Side-chain swaps in a nanobody designed against RuvC

The target is the crossover junction endodeoxyribonuclease RuvC from Helicobacter pylori.

Target sequence: MRILGIDPGSRKCGYAIISHASNKLSLITAGFINITTTRLQEQILDLIEALDCLLDRYEVNEVAIEDIFFGYNPKSVIKLAQFRGALSLKILERIGNFSEYTPLQVKKALTGNGKAAKEQVAFMVKRLLNITSEIKPLDISDAIAVAITHAQRLKPR

Starting nanobody, numbered sequentially rather than by an antibody scheme: QLQLVESGGGLVQAGGSMRLSCAASRNIAYLEIGWHRQAPGKQRELVAKIYGTTTDYADSVKGRFTISRDNTKNTVYLQMNSLKVEDTAVYYCAALSRAVNISYWGQGTQVTVSS

In silico complex, binder last:
């Protein structure tokens, strides 16, 4: 079972693919989609092309996306929703499904505390996947955490 | 799955011209597309690349080769003029997603320049 986790950020889109087999979690790949364009229309197309390339290279069975959190900046929230909508469409076309998790759900799944700091989440990601190297930037750890959250909700084969 | 198919290779006399085509199975407008070549017994080398409107060429082909694209046909071209015997190689089309650092390669097309 291969799970793609996505953390759609306003400047970078974090992704991770984990394997969940026989109650063991393993990291397959992780990174971020590096979009250098500044106009919304170009950013959406670059994002979707990059996702196509990821789905060409890696087998994915299920997808988990972090849900939107409303903050004080409505323009940032709207842009994030637009990116998330485009990602969702491509995922439905290629994979046929996705699951959504709030930041609180992710933090609680990884640490037991919905108010955990990003560093606490990153620590648990490394522990659960037996990763000894540093994970930079932390956006990558967030995408891995989304995938782990989904894996913890899957029933055993 | 993105596939790249080269065509247009063959035999040509020195001083002649030839155009290679690389047809893609989907939109490649936002990928970096390159032509590489490998002569017998040599390592594969970059010949030309295009990303957006920016082009770059190996010194050995500058002024003789031109890379271009037609995004409506998902096709990239390599126009080769003033061909030399040392241009004899298998020419490969490659695509690179800079955003996620993932590359794709075609099967190659033979170009043979006779004196």
């Amino acid at each position: 079972m291969r799970i793609l986790g996505i953390d759609p950020g306003s400047r970078k889109c974090g992704y991770a693919i984990i394997s969940h087999a026989s109650n063991k979690l393993s990291l397959i790949t992780a990174g971020f989609i590096n979009i250098t364009t500044t106009r919304l229309q170009e950013q959406i197309l670059d994002l979707i092309e990059a996702l196509d390339c990821l789905l060409d290279r890696y087998e994915v069975n299920e997808v988990a996306i972090e849900d939107i959190f409303f903050g004080y900046n409505p323009k940032s929230v709207i842009k994030l929703a637009q990116f998330r909508g485009a990602l969702s469409l491509k995922i439905l076309e290629r994979i046929g499904n996705f699951s959504e998790y709030t930041p609180l759900q992710v933090k609680k799944a990884l640490t037991g505390n919905g108010k955990a700091a990003k560093e606490q989440v990153a620590f648990m990601v490394k522990r659960l996947l037996n990763i000894t190297s540093e994970i930079k930037p932390l956006d990558i750890s967030d995408a891995i955490a989304v995938a782990i959250t989904h894996a913890q909700r899957l029933k055993p084969r | 799955q993105l596939q790249l198919v080269e065509s247009g290779g063959g035999l040509v006399q020195a001083g002649g011209s030839m155009r290679l085509s690389c047809a893609a199975s989907r939109n490649i407008a936002y990928l970096e597309i390159g032509w590489h070549r490998q002569a017998p017994g040599k390592q594969r080398e970059l010949v030309a690349k295009i990303y957006g409107t920016t082009t770059d060429y190996a010194d050995s082909v500058k002024g003789r080769f031109t890379i271009s694209r037609d995004n409506t046909k998902n096709t990239v071209y390599l126009q080769m003029n003033s061909l030399k015997v040392e241009d004899t190689a298998v020419y490969y089309c490659a695509a690179l997603s800079r955003a996620v650092n993932i590359s794709y390669w075609g099967q190659g097309t033979q170009v043979t320049v006779s004196s």

All structures and binding outcomes described here are computed predictions, not laboratory measurements.

Round 1 makes two swaps in the starting design, Leu31His in CDR1 and Tyr104Lys in CDR3, and the pair ranks worse. His31 touches target Glu49 and Cys53 but lacks the leucine's backbone hydrogen bond to Glu49. Tyr104 lies against target Cys53 and Asp56 and hydrogen-bonds to the latter, whereas lysine finds no lasting partner. Either swap could be responsible. The starting design remains the parent, the best design so far on which each round builds.

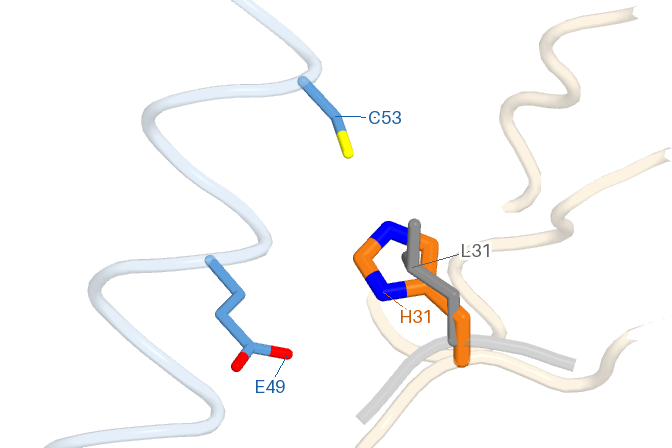
Leu31His beside target Glu49 and Cys53, with the old side chain in gray, the new one in orange and target residues in blue. Dashes in these pictures mark polar contacts in a single prediction; the text counts only contacts that most of the models share.

Round 2 tries Ser97Asn in CDR3, which is predicted to bind far more weakly. The serine rests on target Cys53. The variant cannot be placed reliably on the target, so its contacts offer no explanation.

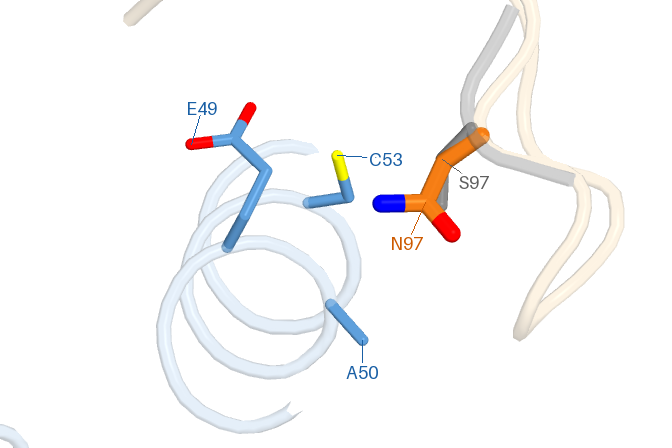
Ser97Asn with target Glu49, Ala50 and Cys53.

In round 3, Ala29Ile in CDR1 ranks slightly better. Alanine has no persistent contact, while Ile29 hydrogen-bonds through its backbone to target Glu49, and the neighboring binder Tyr30 gains contact with target Asp46. Since the new bond does not use the side chain, the branched residue may act by adjusting the loop's shape. This design becomes the parent.

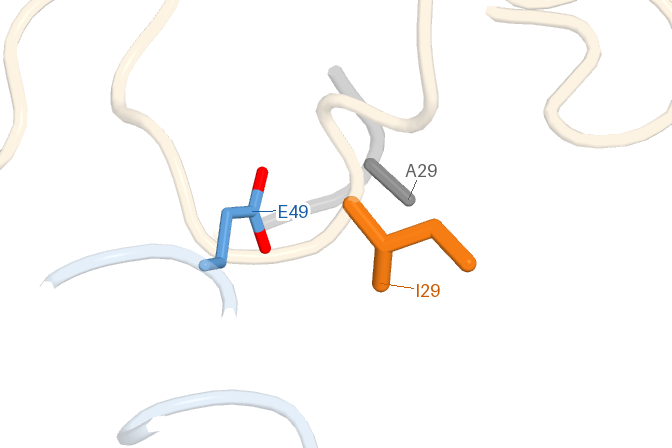
Ala29Ile with target Glu49.

Round 4 introduces Leu31Val and ranks far worse. Leucine lies against target Glu49, but the valine variant has no dependable binding arrangement. Valine is shorter and branches closer to the backbone, which might cost it reach or disturb the loop.

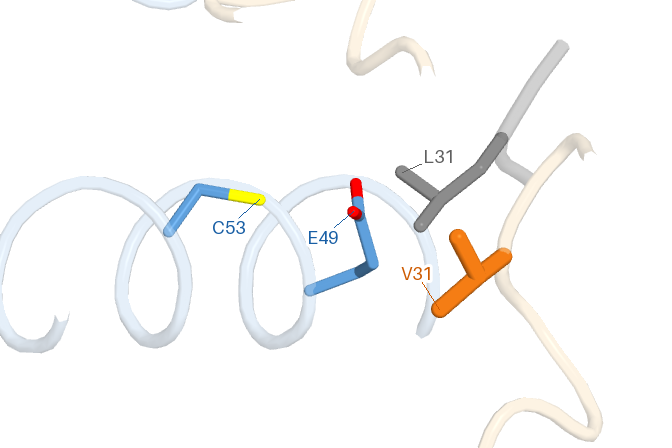
Leu31Val with target Glu49 and Cys53.

With Arg26Phe in CDR1, round 5 is predicted to bind much more weakly. The arginine touches target Asp52 and forms a salt bridge with Asp56, although it also sits near the like-charged target Arg94. Phenylalanine removes both attraction and repulsion, and the binder's placement becomes uncertain. The attraction probably matters more.

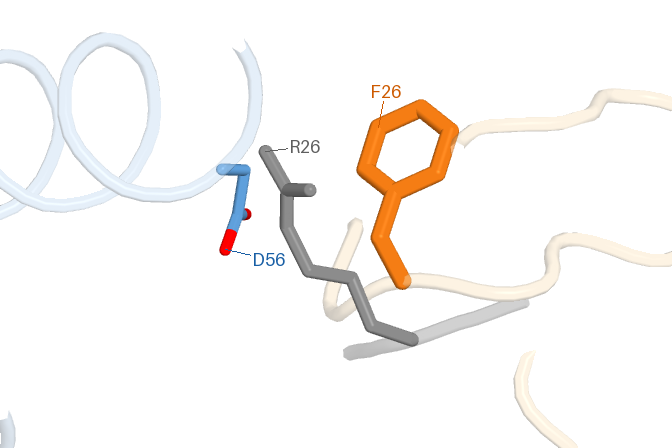
Arg26Phe near target Asp56, with the old binder superimposed on the new pose.

Round 6 tests Ile29Tyr, and the ranking is essentially unchanged. Binder positions 29 and 30 lose their backbone hydrogen bonds to target Glu49, while binder Arg26 gains a salt bridge to that residue. These and other shifts may roughly cancel. The parent keeps Ile29.

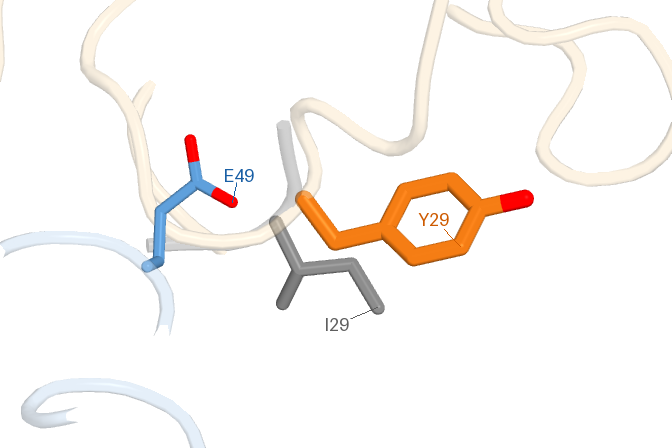
Ile29Tyr with target Glu49.

Round 7 combines Leu31Tyr with Ile102Trp in CDR3 and ranks far worse. In the parent, Leu31 meets target Glu49, and Ile102 fits against Cys53, Leu54 and Arg57 on the target helix. With both enlarged, no convincing complex emerges. Crowding is plausible, but this round cannot assign it to either ring.

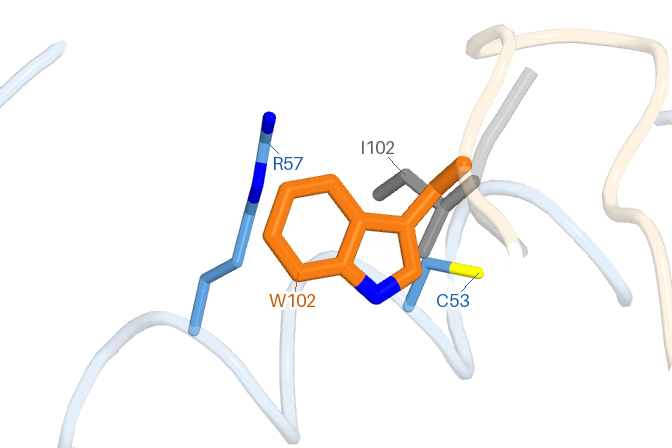
Ile102Trp near target Cys53 and Arg57, with the old binder superimposed on the new pose.

Ile102Met, in round 8, is predicted to bind more weakly. Methionine reaches the same target residues as isoleucine: Cys53, Leu54 and Arg57. Contacts shift in CDR1, however, where Ile29 loses its bond to target Glu49 and Tyr30 leaves target Asp46. A flexible side chain may seat the binder less firmly, though the local contacts do not explain the decline.

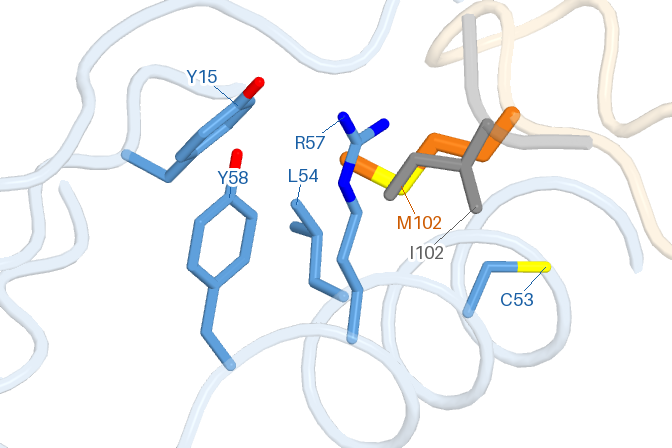
Ile102Met with target Tyr15, Cys53, Leu54, Arg57 and Tyr58.

Round 9 makes the swap Leu31Phe, which ranks worse. Phe31 keeps the contact with target Glu49, adds a backbone hydrogen bond to it and reaches Cys53. Elsewhere, binder Gln1 leaves target Asp56, Arg26 leaves target Asp52, and Ile29 loses its bond to Glu49. The ring's local gains appear to come at a cost to the surrounding interface.

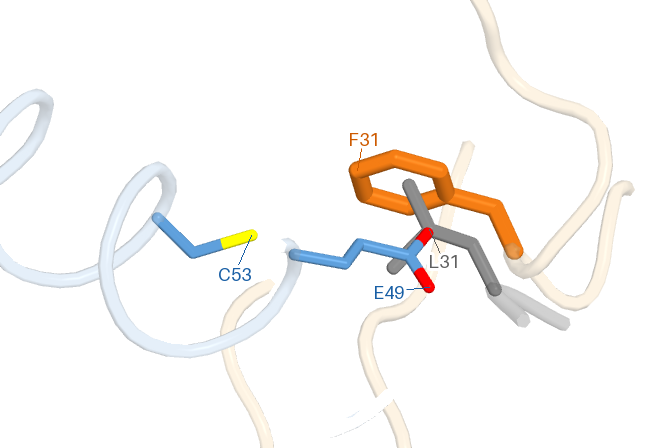
Leu31Phe with target Glu49 and Cys53.

In round 10, Leu31Asn gives far weaker predicted binding. The variant has no trustworthy position on the target. A small polar amide may be a poor substitute for the hydrocarbon surface that leucine presents to target Glu49.

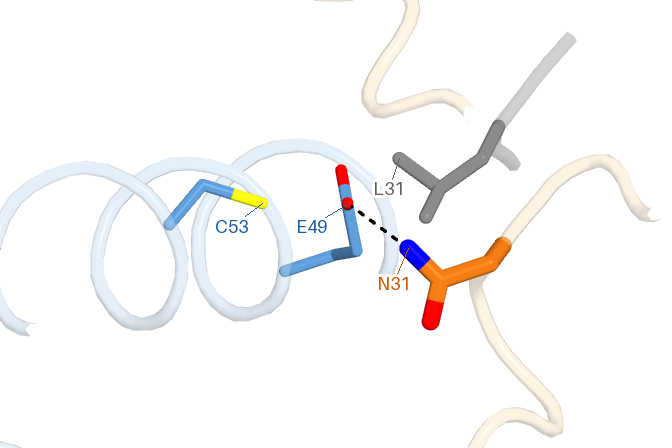
Leu31Asn with target Glu49 and Cys53.

Round 11 tries Leu31His alone, and it ranks worse. Histidine hydrogen-bonds to target Glu49 through both backbone and side chain and adds contact with Cys53, while binder Tyr30 no longer rests against Glu49. Extra hydrogen bonds need not be a net gain, since polar groups must give up water to form them.

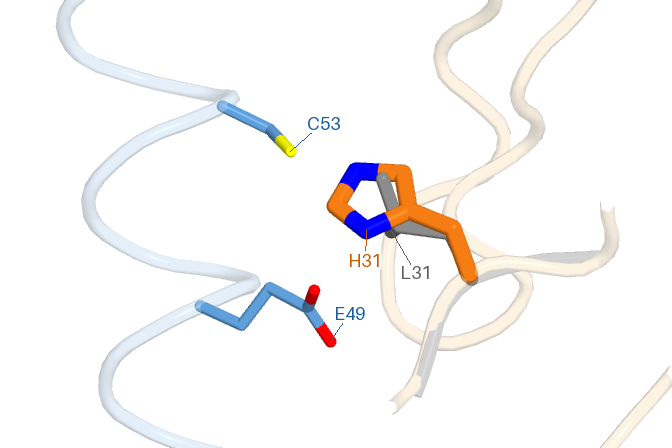
Leu31His with target Glu49 and Cys53.

Round 12 returns to Ser97Asn, now on the Ile29 parent, and is predicted to bind more weakly. Asparagine retains the serine's contact with target Cys53 and extends to Ala50. Among several changes elsewhere, binder Arg26 gains a salt bridge to target Glu49, Ile29 loses its bond to that residue, and Tyr30 leaves target Glu42. This mixed exchange points to no clear cause.

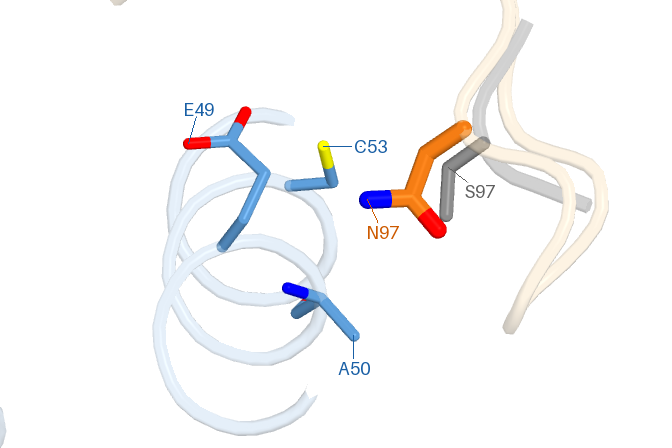
Ser97Asn with target Glu49, Ala50 and Cys53.

Leu31Tyr by itself, in round 13, ranks far worse. Where leucine sits against target Glu49, tyrosine yields no well-defined complex. It differs from the less damaging phenylalanine only by a hydroxyl, which may be hard to accommodate here. This swap alone could account for round 7, leaving the effect of Trp102 unresolved.

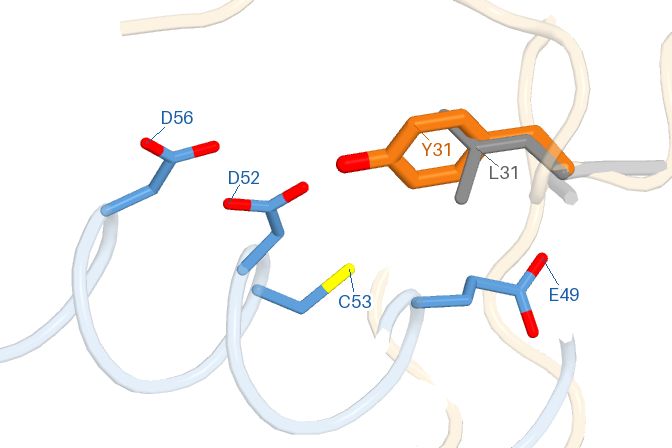
Leu31Tyr near target Glu49, Asp52, Cys53 and Asp56, with the old binder superimposed on the new pose.

Round 14 tests Arg26Asn, and predicted binding weakens. The short, neutral asparagine keeps neither the contact with target Asp52 nor the salt bridge to Asp56, and binder Ile29 loses its bond to target Glu49. Together with the phenylalanine result, this suggests that position 26 needs arginine's reach and positive charge.

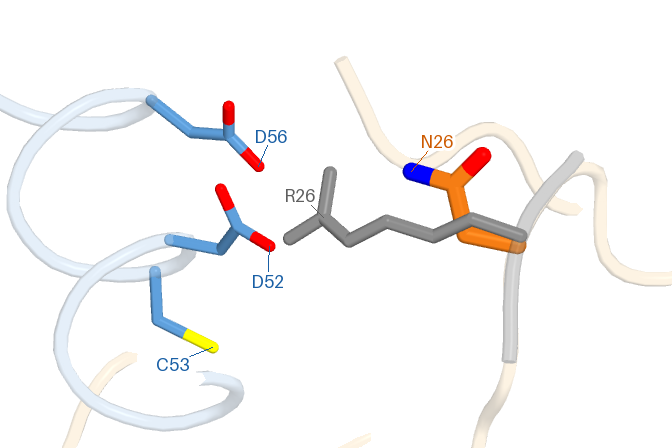
Arg26Asn with target Asp52, Cys53 and Asp56.

Round 15 pairs Tyr30Arg with Leu31Phe, and the design is predicted to bind more tightly. Tyr30 spreads across target Thr37, Glu42, Leu45, Asp46 and Glu49. Arginine covers less ground, lying along Leu45 and Glu49, but forms a salt bridge with Asp46. Phe31 again adds target Cys53 to the leucine's contact with Glu49, and Ile29 again loses its backbone bond. Round 9 carries Phe31 alone on the same parent, so Arg30 makes the difference between the two, probably by complementing the acidic helix. Whether it would help beside Leu31 is untested. Both swaps pass into the new parent.

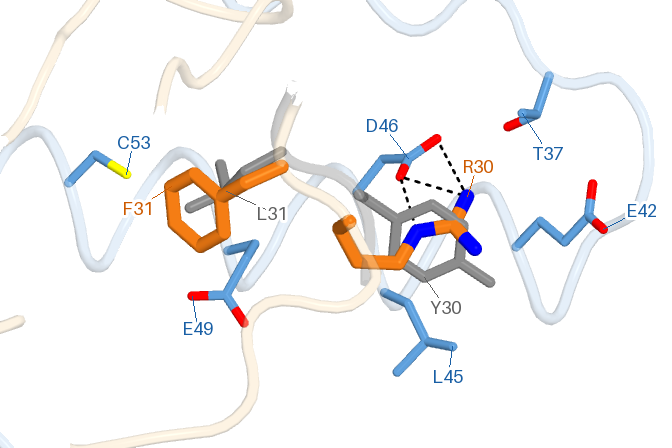
Tyr30Arg and Leu31Phe with target Thr37, Glu42, Leu45, Asp46, Glu49 and Cys53.

Round 16 applies Ile102Met to this parent and ranks about the same. Methionine keeps the contacts with target Cys53 and Leu54 and adds Arg57, while binder Val100 loses touch with Leu54. The trade appears even, and Ile102 stays.

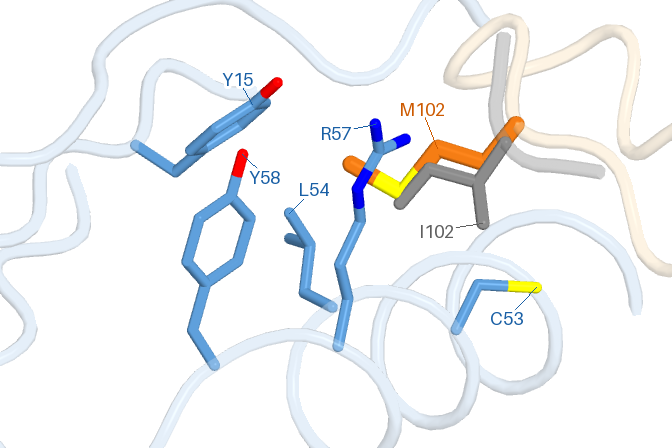
Ile102Met with target Tyr15, Cys53, Leu54, Arg57 and Tyr58.

In round 17, Arg30Tyr and the CDR3 swap Val100Trp together rank far worse. The first removes the charge that pairs with target Asp46. The second puts a bulky ring where valine nestles among target Ile33, Ala50 and Leu54. No reliable binding geometry results, and the two effects cannot be separated.

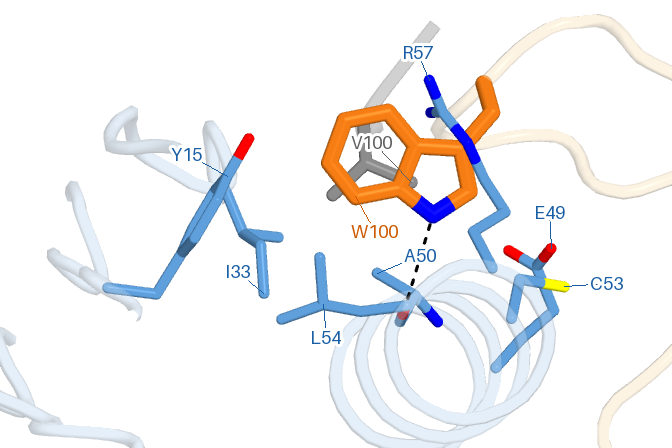
Val100Trp with target Tyr15, Ile33, Glu49, Ala50, Cys53, Leu54 and Arg57.

Round 18 brings Ser97Asn into the parent carrying Arg30 and Phe31, and it ranks better. As in round 12, asparagine touches target Ala50 as well as Cys53. Binder Leu2 meanwhile loses its backbone hydrogen bond to target Asp56. The asparagine's own contacts do not explain why a previously harmful swap now helps. Perhaps the altered CDR1, whose Phe31 also touches Cys53, positions it more favorably. Asn97 is carried forward.

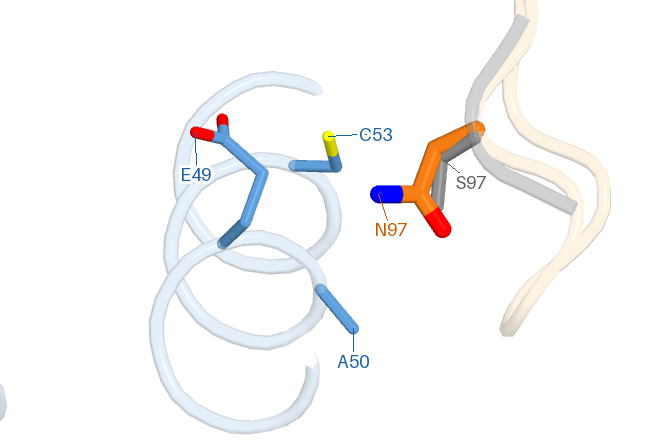
Ser97Asn with target Glu49, Ala50 and Cys53.

Round 19 introduces Val100Phe, which is predicted to bind far more weakly. The ring keeps the contacts with target Ala50 and Leu54 and reaches Tyr15 and Cys53, but gives up Ile33. Binder Ile102 comes away from target Leu54 and Arg57, and Arg26 loses a salt bridge to target Glu49. The site seems too small to take a ring without displacing its neighbors, which would also fit the tryptophan result. Val100 stays.

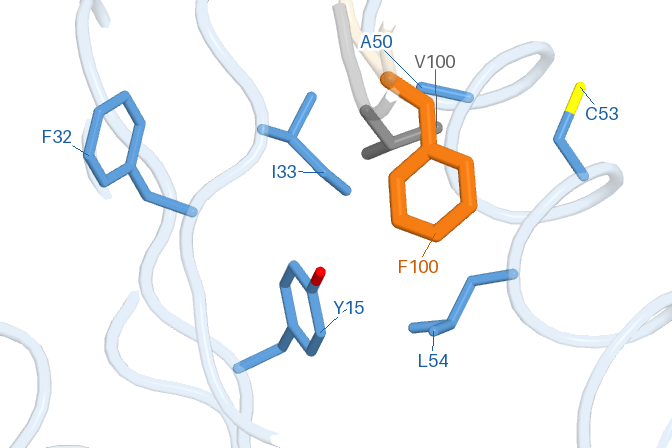
Val100Phe with target Tyr15, Phe32, Ile33, Ala50, Cys53 and Leu54.

The best design is that of round 18. It carries Ala29Ile, Tyr30Arg, Leu31Phe and Ser97Asn, ranks far better than the start, and has a confidently predicted interface.

Final sequence: QLQLVESGGGLVQAGGSMRLSCAASRNIIRFEIGWHRQAPGKQRELVAKIYGTTTDYADSVKGRFTISRDNTKNTVYLQMNSLKVEDTAVYYCAALNRAVNISYWGQGTQVTVSS

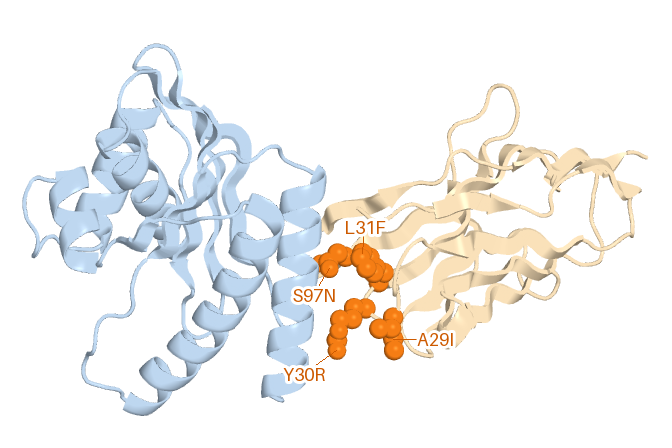
The whole final complex, with the target in pale blue, the binder in pale orange and the side chains that differ from the start as orange spheres.

Against this target, the predictions favor long, positively charged side chains facing the acidic helix. Binder Arg26 pairs with target Glu49 and Asp56, and binder Arg30 with target Asp46. Beside these charges they favor compact aliphatic residues, with Val100 against target Ile33, Ala50 and Leu54, and Ile102 against target Cys53, Leu54 and Arg57. The best design also preserves the backbone hydrogen bond between binder Ala99 and target Asn34, along with binder Tyr104, which covers target Cys53 and hydrogen-bonds to Asp56.

Other preferences depend on context. Binder Phe31 is favored only in company with Arg30, and Asn97 only once both are present. Ile29 brings a slight early gain but has no lasting contact in the final complex. The predictions argue against neutral replacements for Arg26, aromatic rings at position 100, and valine, asparagine, histidine or tyrosine at position 31, while methionine at 102 is at best neutral. Added contacts alone are a poor guide here, so each swap is best judged by the whole predicted interface of the design that will carry it.